The target was a Roadblock/LAMTOR2 domain-containing protein from Capnocytophaga.

Target sequence: MDTNLFETYVKAMHQEVPGFISITVVSTNDGNTIAYEAASNVDNRLSSAFQVEILRQATKALGYVEGLNDKNIERIEIALKEQLHVLFSSKNRQFLVHLILDGTKYNIAITKMLHEKFFKAVEDSYVPSAEEQQTVRRRLFF

Starting minibinder: MKLRRVVIHIDIEFDDGSTVSFRAFFEIFAEENGGPPTPDELALIYAYLLELLRRLGDDADER

A model of the two together, with the target as the first chain:
Amino acid sequence: MDTNLFETYVKAMHQEVPGFISITVVSTNDGNTIAYEAASNVDNRLSSAFQVEILRQATKALGYVEGLNDKNIERIEIALKEQLHVLFSSKNRQFLVHLILDGTKYNIAITKMLHEKFFKAVEDSYVPSAEEQQTVRRRLFF
Amino acid sequence: MKLRRVVIHIDIEFDDGSTVSFRAFFEIFAEENGGPPTPDELALIYAYLLELLRRLGDDADER
């Protein structure tokens, strides 16, 4: 695993994302933190540890809904008091990004664009296998 | 510490651009404060959300 790619990503997001509070990149295999960056001395990694399982359970619950059972979740937005939490799932499903934004300052369209721009190096380095690219079982894979 | 009601708004975007939205409601014992959630409060909120999602998935699976 090339940790420099992830460190570059989280630092770019810290520098450019409006309302940035913190970002955690998590391995979906084991829930471990790959990279963390925060605008202050806050440590939000405890809440990030839940996000892999939240994505898994959301996928499972939506798998029983007609019209949703064949789709892959790309992004989850969770609006709390004065904070927006954004989960980005990587294309190969190996990584989950937990981004926390100030609820009074964020811009989701800009945030999505910057994520796609800065996470591209990671996506290019971790191309899914041919089998994974052909078939993604959103409700059964995580 | 007292019983507080927490409301969470959730939007899910899929790979085809479609979206689903829902709300989750909880009651938790927490300190009153005027600011955003602390890391410990976030962990508590997410533990409740995860349990809710587990119940929804389990109920749907039994049908």

All structures and binding outcomes here were computed rather than measured.

## Mutant 1: D11R, I12Y, V20N

In the binder's first strand, Asp11 paired backbones with the target's like-charged Glu77, and Ile12 touched target Leu62, Ile73 and Ile76. Second-strand Val20 touched target Leu68. Predicted affinity decreased, and the starting design remained the incumbent. Arg11 gained a salt bridge to Glu77, but Tyr12 lost Leu62 and Asn20 lost Leu68, so poorer hydrophobic packing may have outweighed it.

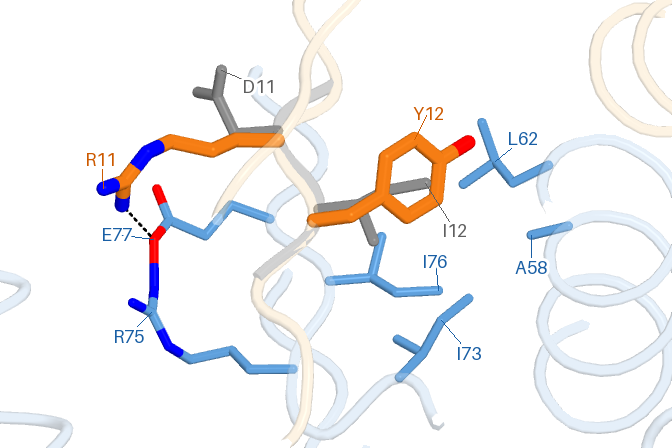
I12Y and D11R near target Leu62, Ile73, Ile76 and Glu77, with old side chains gray, new ones orange and target residues blue. These views use one predicted model apiece and draw its polar contacts as dashes; the discussion ignores those that don't recur across predictions.

## Mutant 2: E13I, D15Y

Binder Glu13 formed salt bridges with target Arg75 and Lys112, while loop residue Asp15 hydrogen-bonded to target Asn72. The mutant likely ranked alongside the incumbent and was set aside. Backbone pairing survived, Ile13 lay against Arg75 and Glu77, and Tyr15 reached target Ser89 and Lys91, perhaps offsetting the lost salt bridges.

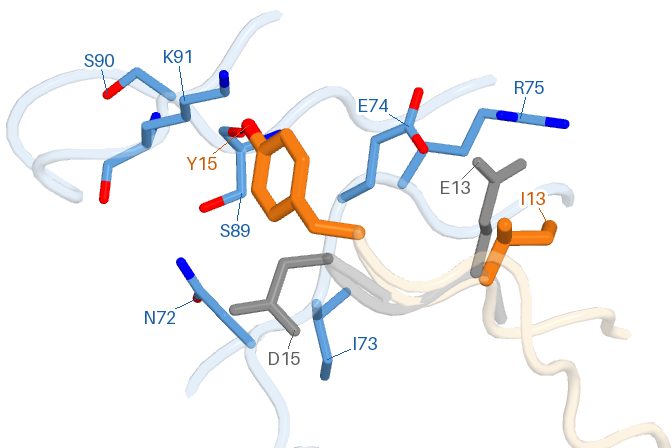
D15Y and E13I near target Asn72, Arg75, Ser89 and Lys91.

## Mutant 3: D11A, D16N

Binder Asp11 sat beside target Glu77, and the loop's Asp16 formed a salt bridge with target Lys71. With both charges removed, predicted binding stayed level, so the incumbent stood. Ala11 kept the backbone bond and Asn16 still touched Lys71. Either neither charge mattered much, or relieved repulsion balanced lost attraction.

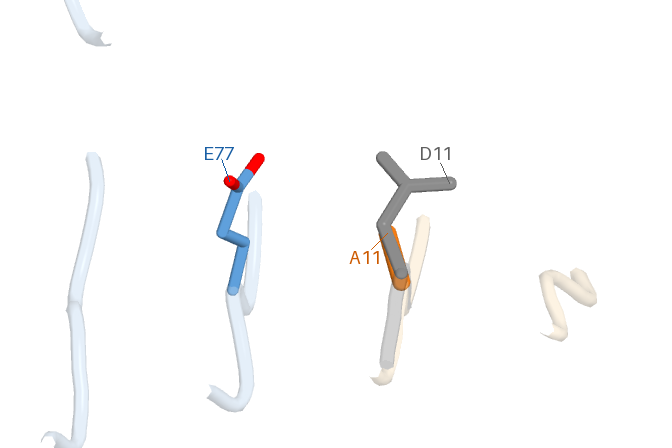
D11A beside target Glu77.

## Mutant 4: E13H, L50I, D61K

Binder Glu13 bridged to target Arg75 and Lys112 but lay near acidic Glu74. On the binder's helix, Leu50 touched target Glu53, Ile54 and Gln57, and Asp61 hydrogen-bonded to target Tyr64. Computed affinity increased, making this the incumbent. His13 hydrogen-bonded to Arg75 and Glu77, Ile50 exchanged Gln57 for target Phe50, and Lys61 simply rested on Tyr64. Histidine can donate and accept hydrogen bonds, which may suit a surface of mixed charge, though no mutation was tested alone.

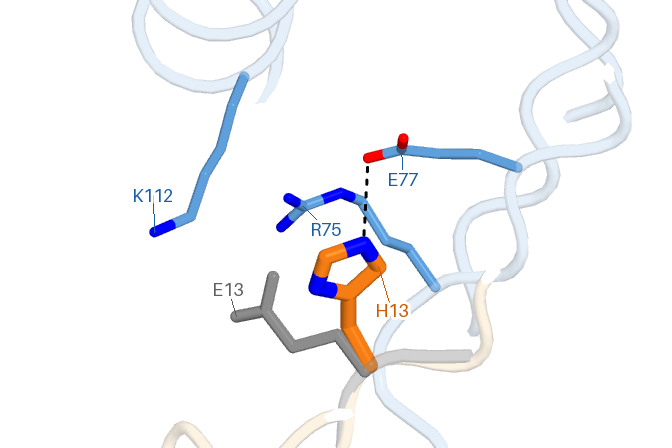
E13H near target Arg75, Glu77 and Lys112.

## Mutant 5: I10W, G57V

The binder's strand residue Ile10 rested on target Ile78, while helical Gly57 grazed target Ala61 and Tyr64. The mutant was predicted to rank far below the incumbent and was dropped. Trp10 additionally reached target Ala58 and Ile76, and Val57 met Lys60 and Ala61. The added contacts may have reflected crowding rather than a better fit.

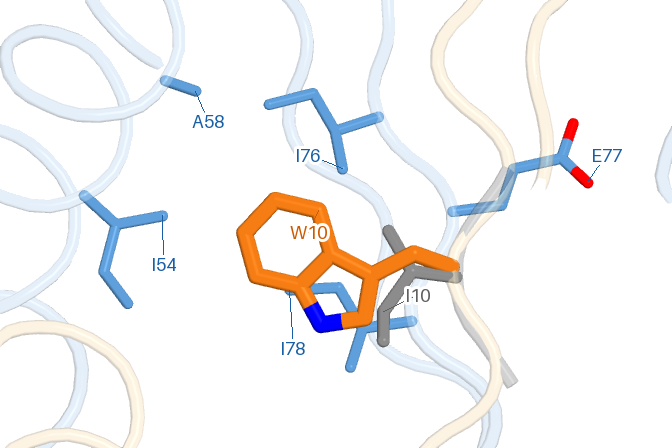
I10W near target Ala58, Ile76 and Ile78.

## Mutant 6: I8Y, D11H, F14W

Along the binder's first strand, Ile8 touched target Leu80, Asp11 paired with Glu77, and Phe14 nestled among target Leu62, Leu68 and Lys71 through Ile73. Modelled binding fell sharply, and the incumbent stayed. All the new residues kept those partners, but binder Ser18 and Val20 lost their hold on target Lys71 and Leu68. The larger rings may have fitted poorly.

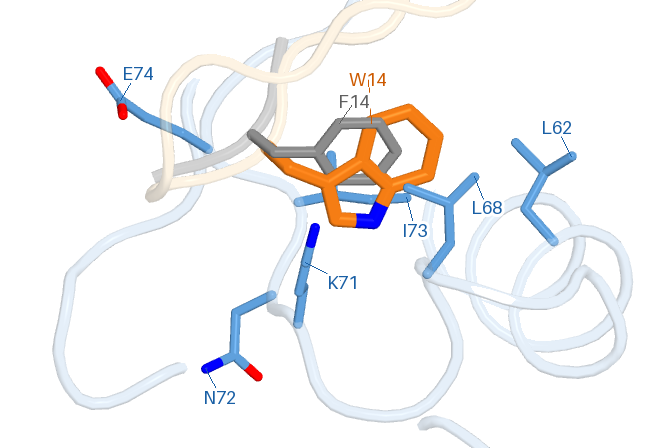
F14W among target Leu62, Leu68, Lys71 and Ile73.

## Mutant 7: D15L, D16F, Y46I

Binder Asp15 and Asp16 made polar contacts with target Asn72 and Lys71. Helical Tyr46 lay among target Phe50, Gln51, Ile54 and Ile78 and hydrogen-bonded to His85. Predicted affinity decreased greatly, ruling the mutant out. Leu15 lost a side-chain hydrogen bond, Phe16 shifted to target Asp70, and Ile46 no longer reached Gln51, Ile78 or His85. Losing polar anchors in both loop and helix was a plausible cause.

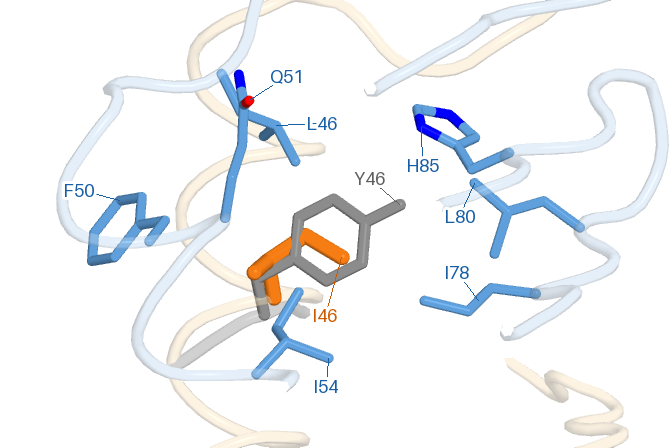
Y46I near target Phe50, Ile54, Ile78 and His85.

## Mutant 8: F14M, L53M

Binder Phe14 occupied the patch around target Leu62 and Leu68, and helical Leu53 touched target Ile54, Gln57 and Ala58. The mutant likely tied with the incumbent, which was retained. Met14 lost Leu68 and Met53 lost Ile54, but these flexible hydrophobic side chains apparently covered enough of each site.

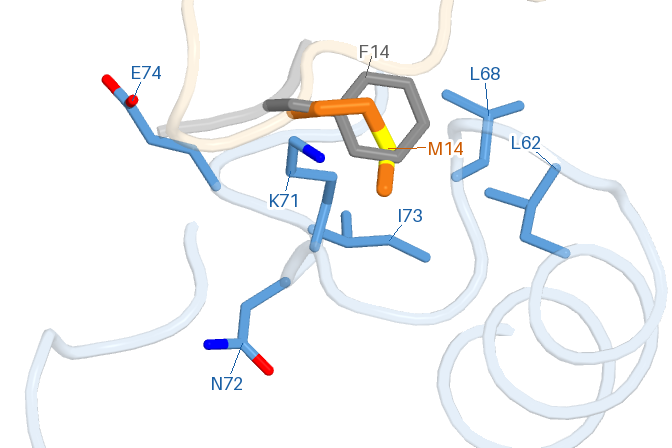
F14M among target Leu62, Leu68, Lys71 and Ile73.

## Mutant 9: G34A, P36E, L49V

In the loop before the binder's helix, Gly34 skimmed target Lys81 and Glu82, and Pro36 rested on Glu82 and Gln83. Helical Leu49 touched target Ile54. Predicted binding fell, so nothing was kept. Ala34 had no steady partner, Glu36 hardly touched the target, and Val49 retained Ile54. The loop may have lost its shape, or valine, a poor helix former, may have unsettled the helix.

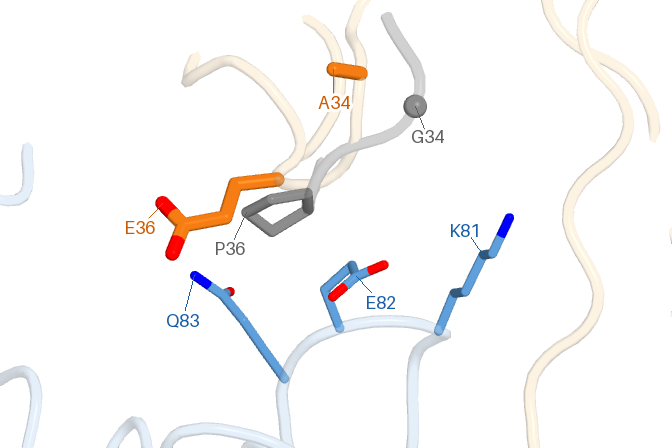
P36E and G34A near target Lys81, Glu82 and Gln83.

## Mutant 10: I45F, L56E

On the binder's helix, Ile45 and Leu56 only brushed target Leu80 and Ala61, respectively. Computed affinity decreased steeply, leaving the incumbent in place. Phe45 pressed against target Ile78 and Leu80, Glu56 had no steady contact, and binder Pro36 and Pro37 lost target Gln83 and Leu80. The ring may have displaced that loop, or the new charge may have disturbed the binder's own packing.

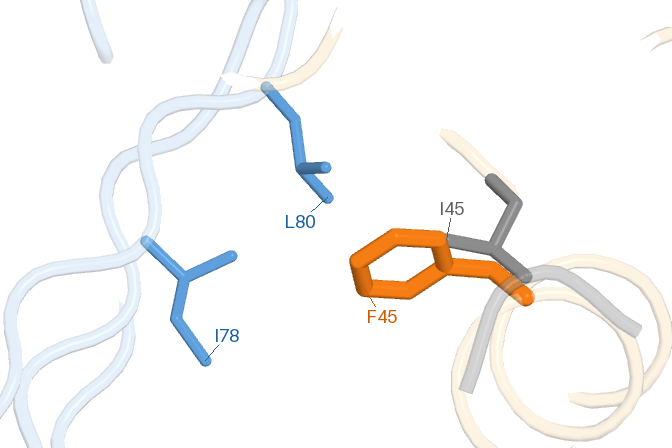
I45F near target Ile78 and Leu80.

## Mutant 11: S18K, L49P

Second-strand Ser18 of the binder hydrogen-bonded to target Lys71, and helical Leu49 touched target Ile54. The mutant likely ranked far below the incumbent and was discarded. Lys18 lay against Leu68 and the like-charged Lys71, while Pro49 lost steady contact. Proline lacks the backbone NH that a helix needs, making distortion a reasonable suspect.

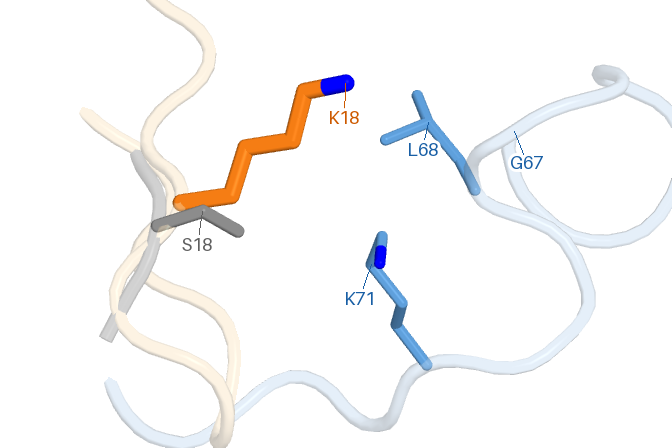
S18K near target Leu68 and Lys71.

## Mutant 12: G34E, P37L

In the binder's loop, Gly34 grazed target Lys81 and Glu82, and Pro37 touched Leu80. Modelled binding held level, and neither mutation was adopted. Glu34 found no steady partner and Leu37 kept Leu80, suggesting that these peripheral positions tolerated change.

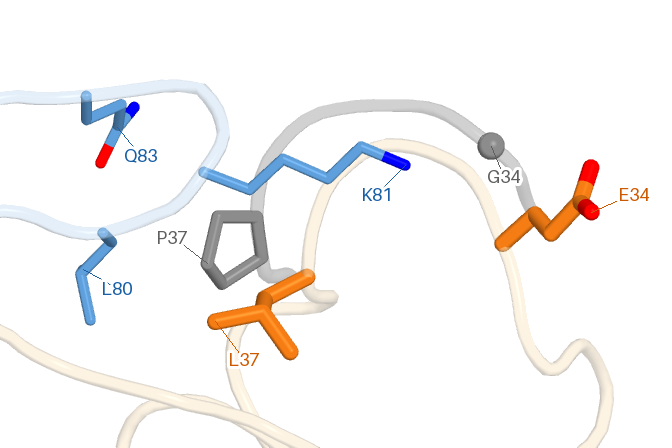
P37L and G34E near target Leu80, Lys81 and Gln83.

## Mutant 13: I8A, A43L

The binder's strand residue Ile8 touched target Leu80, and helical Ala43 touched target Phe50. Predicted affinity increased, and this mutant became the incumbent. Ala8 made only glancing contact, whereas Leu43 spread across target Leu46, Ser47 and Phe50. Binder Arg4 also gained a salt bridge to target Glu82. Leucine may have covered spare hydrophobic surface while alanine let the parts settle, but their contributions could not be separated.

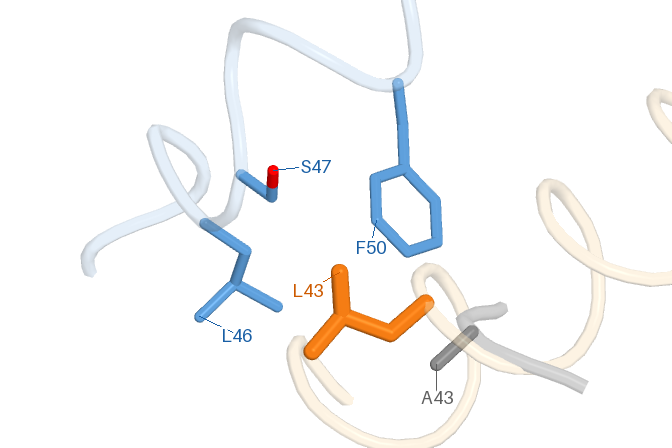
A43L near target Leu46, Ser47 and Phe50.

## Mutant 14: A8M, F14W

Binder Ala8 skimmed target Ile78 through Leu80, and Phe14 sat against target Leu62 and Leu68. The mutant was expected to rank far below the incumbent and was rejected. Met8 reached Leu80 and Trp14 kept its partners, but binder Ile10, Ser18 and Val20 lost contacts. As in mutant 6, tryptophan may have been too bulky, although both mutants also enlarged position 8.

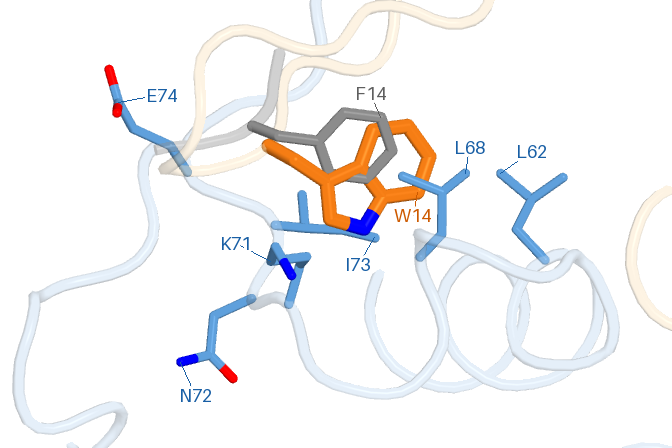
F14W beside target Leu62, Leu68, Asn72 and Ile73.

## Mutant 15: F14I, L42I

Binder Phe14 touched target Leu62, Leu68 and Lys71 through Ile73, while helical Leu42 touched target His85. Predicted binding stayed level, and the incumbent continued. Ile42 kept His85, and Ile14 kept Leu62, Leu68 and Lys71. Together with mutant 8, this suggested that position 14 did not need an aromatic ring.

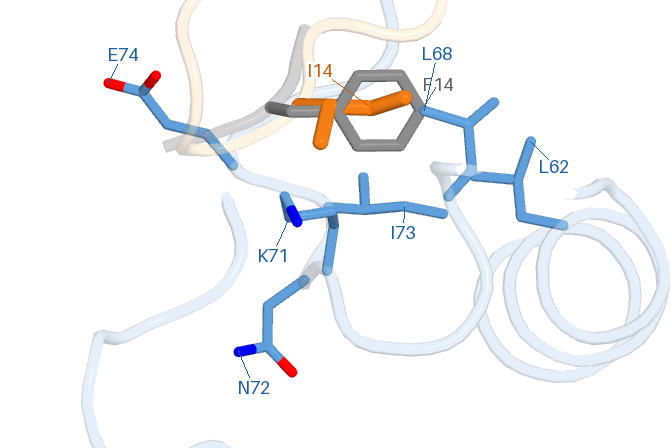
F14I near target Leu62, Leu68 and Lys71.

## Mutant 16: D15L, S18R, P36K

Binder Asp15 and Ser18 hydrogen-bonded to target Asn72 and Lys71, respectively, and Pro36 grazed target Glu82 and Gln83. Computed affinity decreased greatly, so the mutant was dropped. Leu15 lost a side-chain hydrogen bond, Arg18 lay on target Leu68, and Lys36 scarcely reached Glu82. Binder Arg4 and Asp16 lost their salt bridges. Positive charge near Lys71 may again have hurt. Leucine at 15 was also suspect, although tyrosine, which found other hydrogen bonds, had been tolerated.

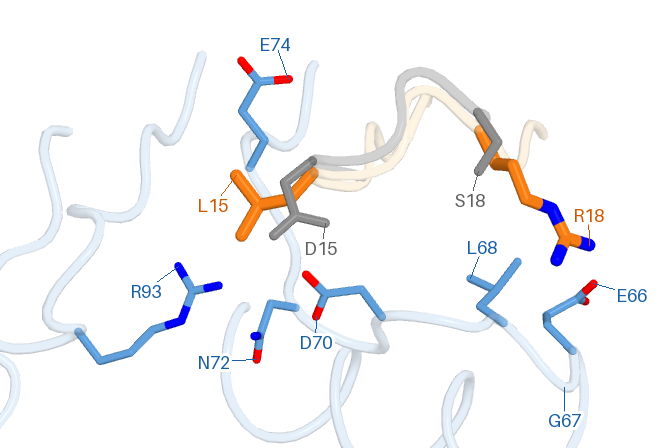
D15L and S18R near target Leu68, Asn72 and Glu74.

## Mutant 17: L43F, I50F

On the binder's helix, Leu43 covered target Leu46, Ser47 and Phe50, and Ile50 touched target Phe50, Glu53 and Ile54. The mutant likely ranked below the incumbent, which stayed. Phe43 lost Ser47, the binder's new Phe50 traded Ile54 for Gln57, and binder Tyr46 lost a hydrogen bond to target His98. Rigid rings probably fitted this face less snugly than aliphatic side chains.

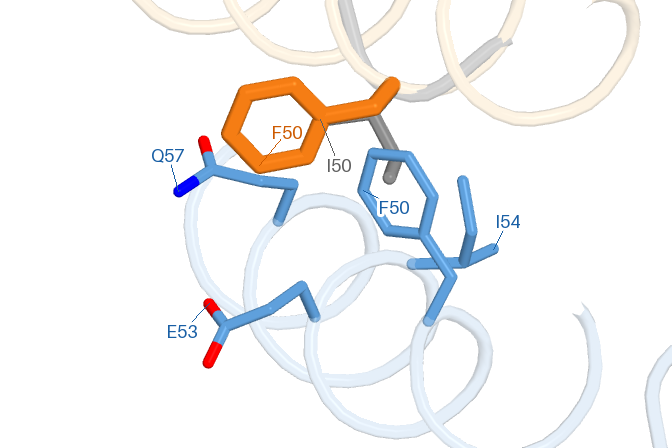
I50F near target Phe50, Glu53, Ile54 and Gln57.

## Mutant 18: D11N, P39N, L53I

Binder Asp11 paired with target Glu77. In the helix, Pro39 touched target Val42, and Leu53 touched target Ile54, Gln57 and Ala58. Predicted binding stayed level, so the incumbent was kept. Asn11 preserved the backbone bond, Asn39 moved to target Asn44, and Ile53 kept Gln57 and Ala58. The main packing apparently survived these modest changes.

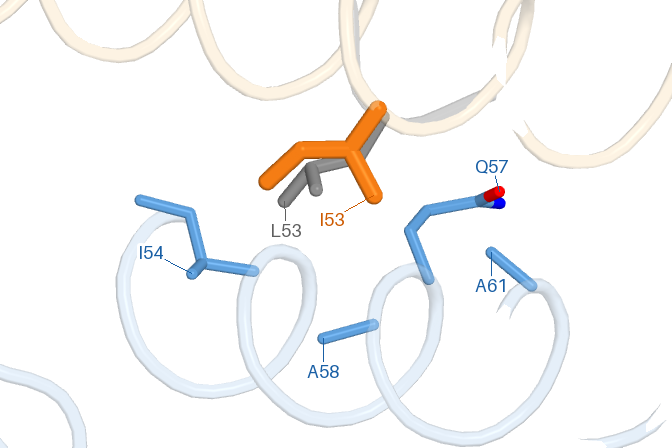
L53I near target Ile54, Gln57 and Ala58.

## What the predictions favor

The best design was mutant 13, carrying I8A, E13H, A43L, L50I and D61K. It was predicted to bind far better than the start, with a confidently modelled interface.

Final sequence: MKLRRVVAHIDIHFDDGSTVSFRAFFEIFAEENGGPPTPDELLLIYAYLIELLRRLGDDAKER

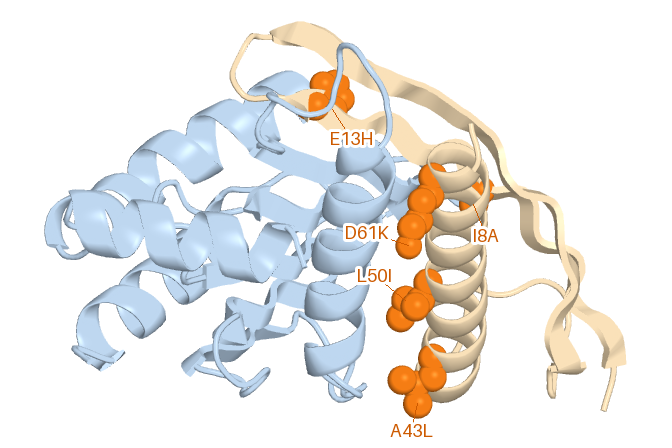
The final complex, with the target pale blue, the binder pale orange and side chains that differ from the start as orange spheres.

The predictions favored a binder strand, residues 9 to 15, pairing through its backbone with the target stretch from Asn72 to Ala79. Moderate hydrophobic side chains suited binder positions 10, 12 and 14, with phenylalanine, methionine or isoleucine acceptable at 14. Alanine suited position 8 and histidine position 13, while position 11 needed no charge.

On the binder's helix, they favored aliphatic residues at 43, 50 and 53 against the target's face around Phe50 and Ile54, leucine at 49, and Tyr46 hydrogen-bonding to target His85 and His98.

Because mutations always came in groups, the warnings remain inferences. The predictions argued against enlarging binder positions 10, 12 and 14, and against phenylalanine at 43, 45 or 50. They also disfavored leucine at 15, positive charge at 18 beside target Lys71, glutamate at 56, and proline in the middle of the helix.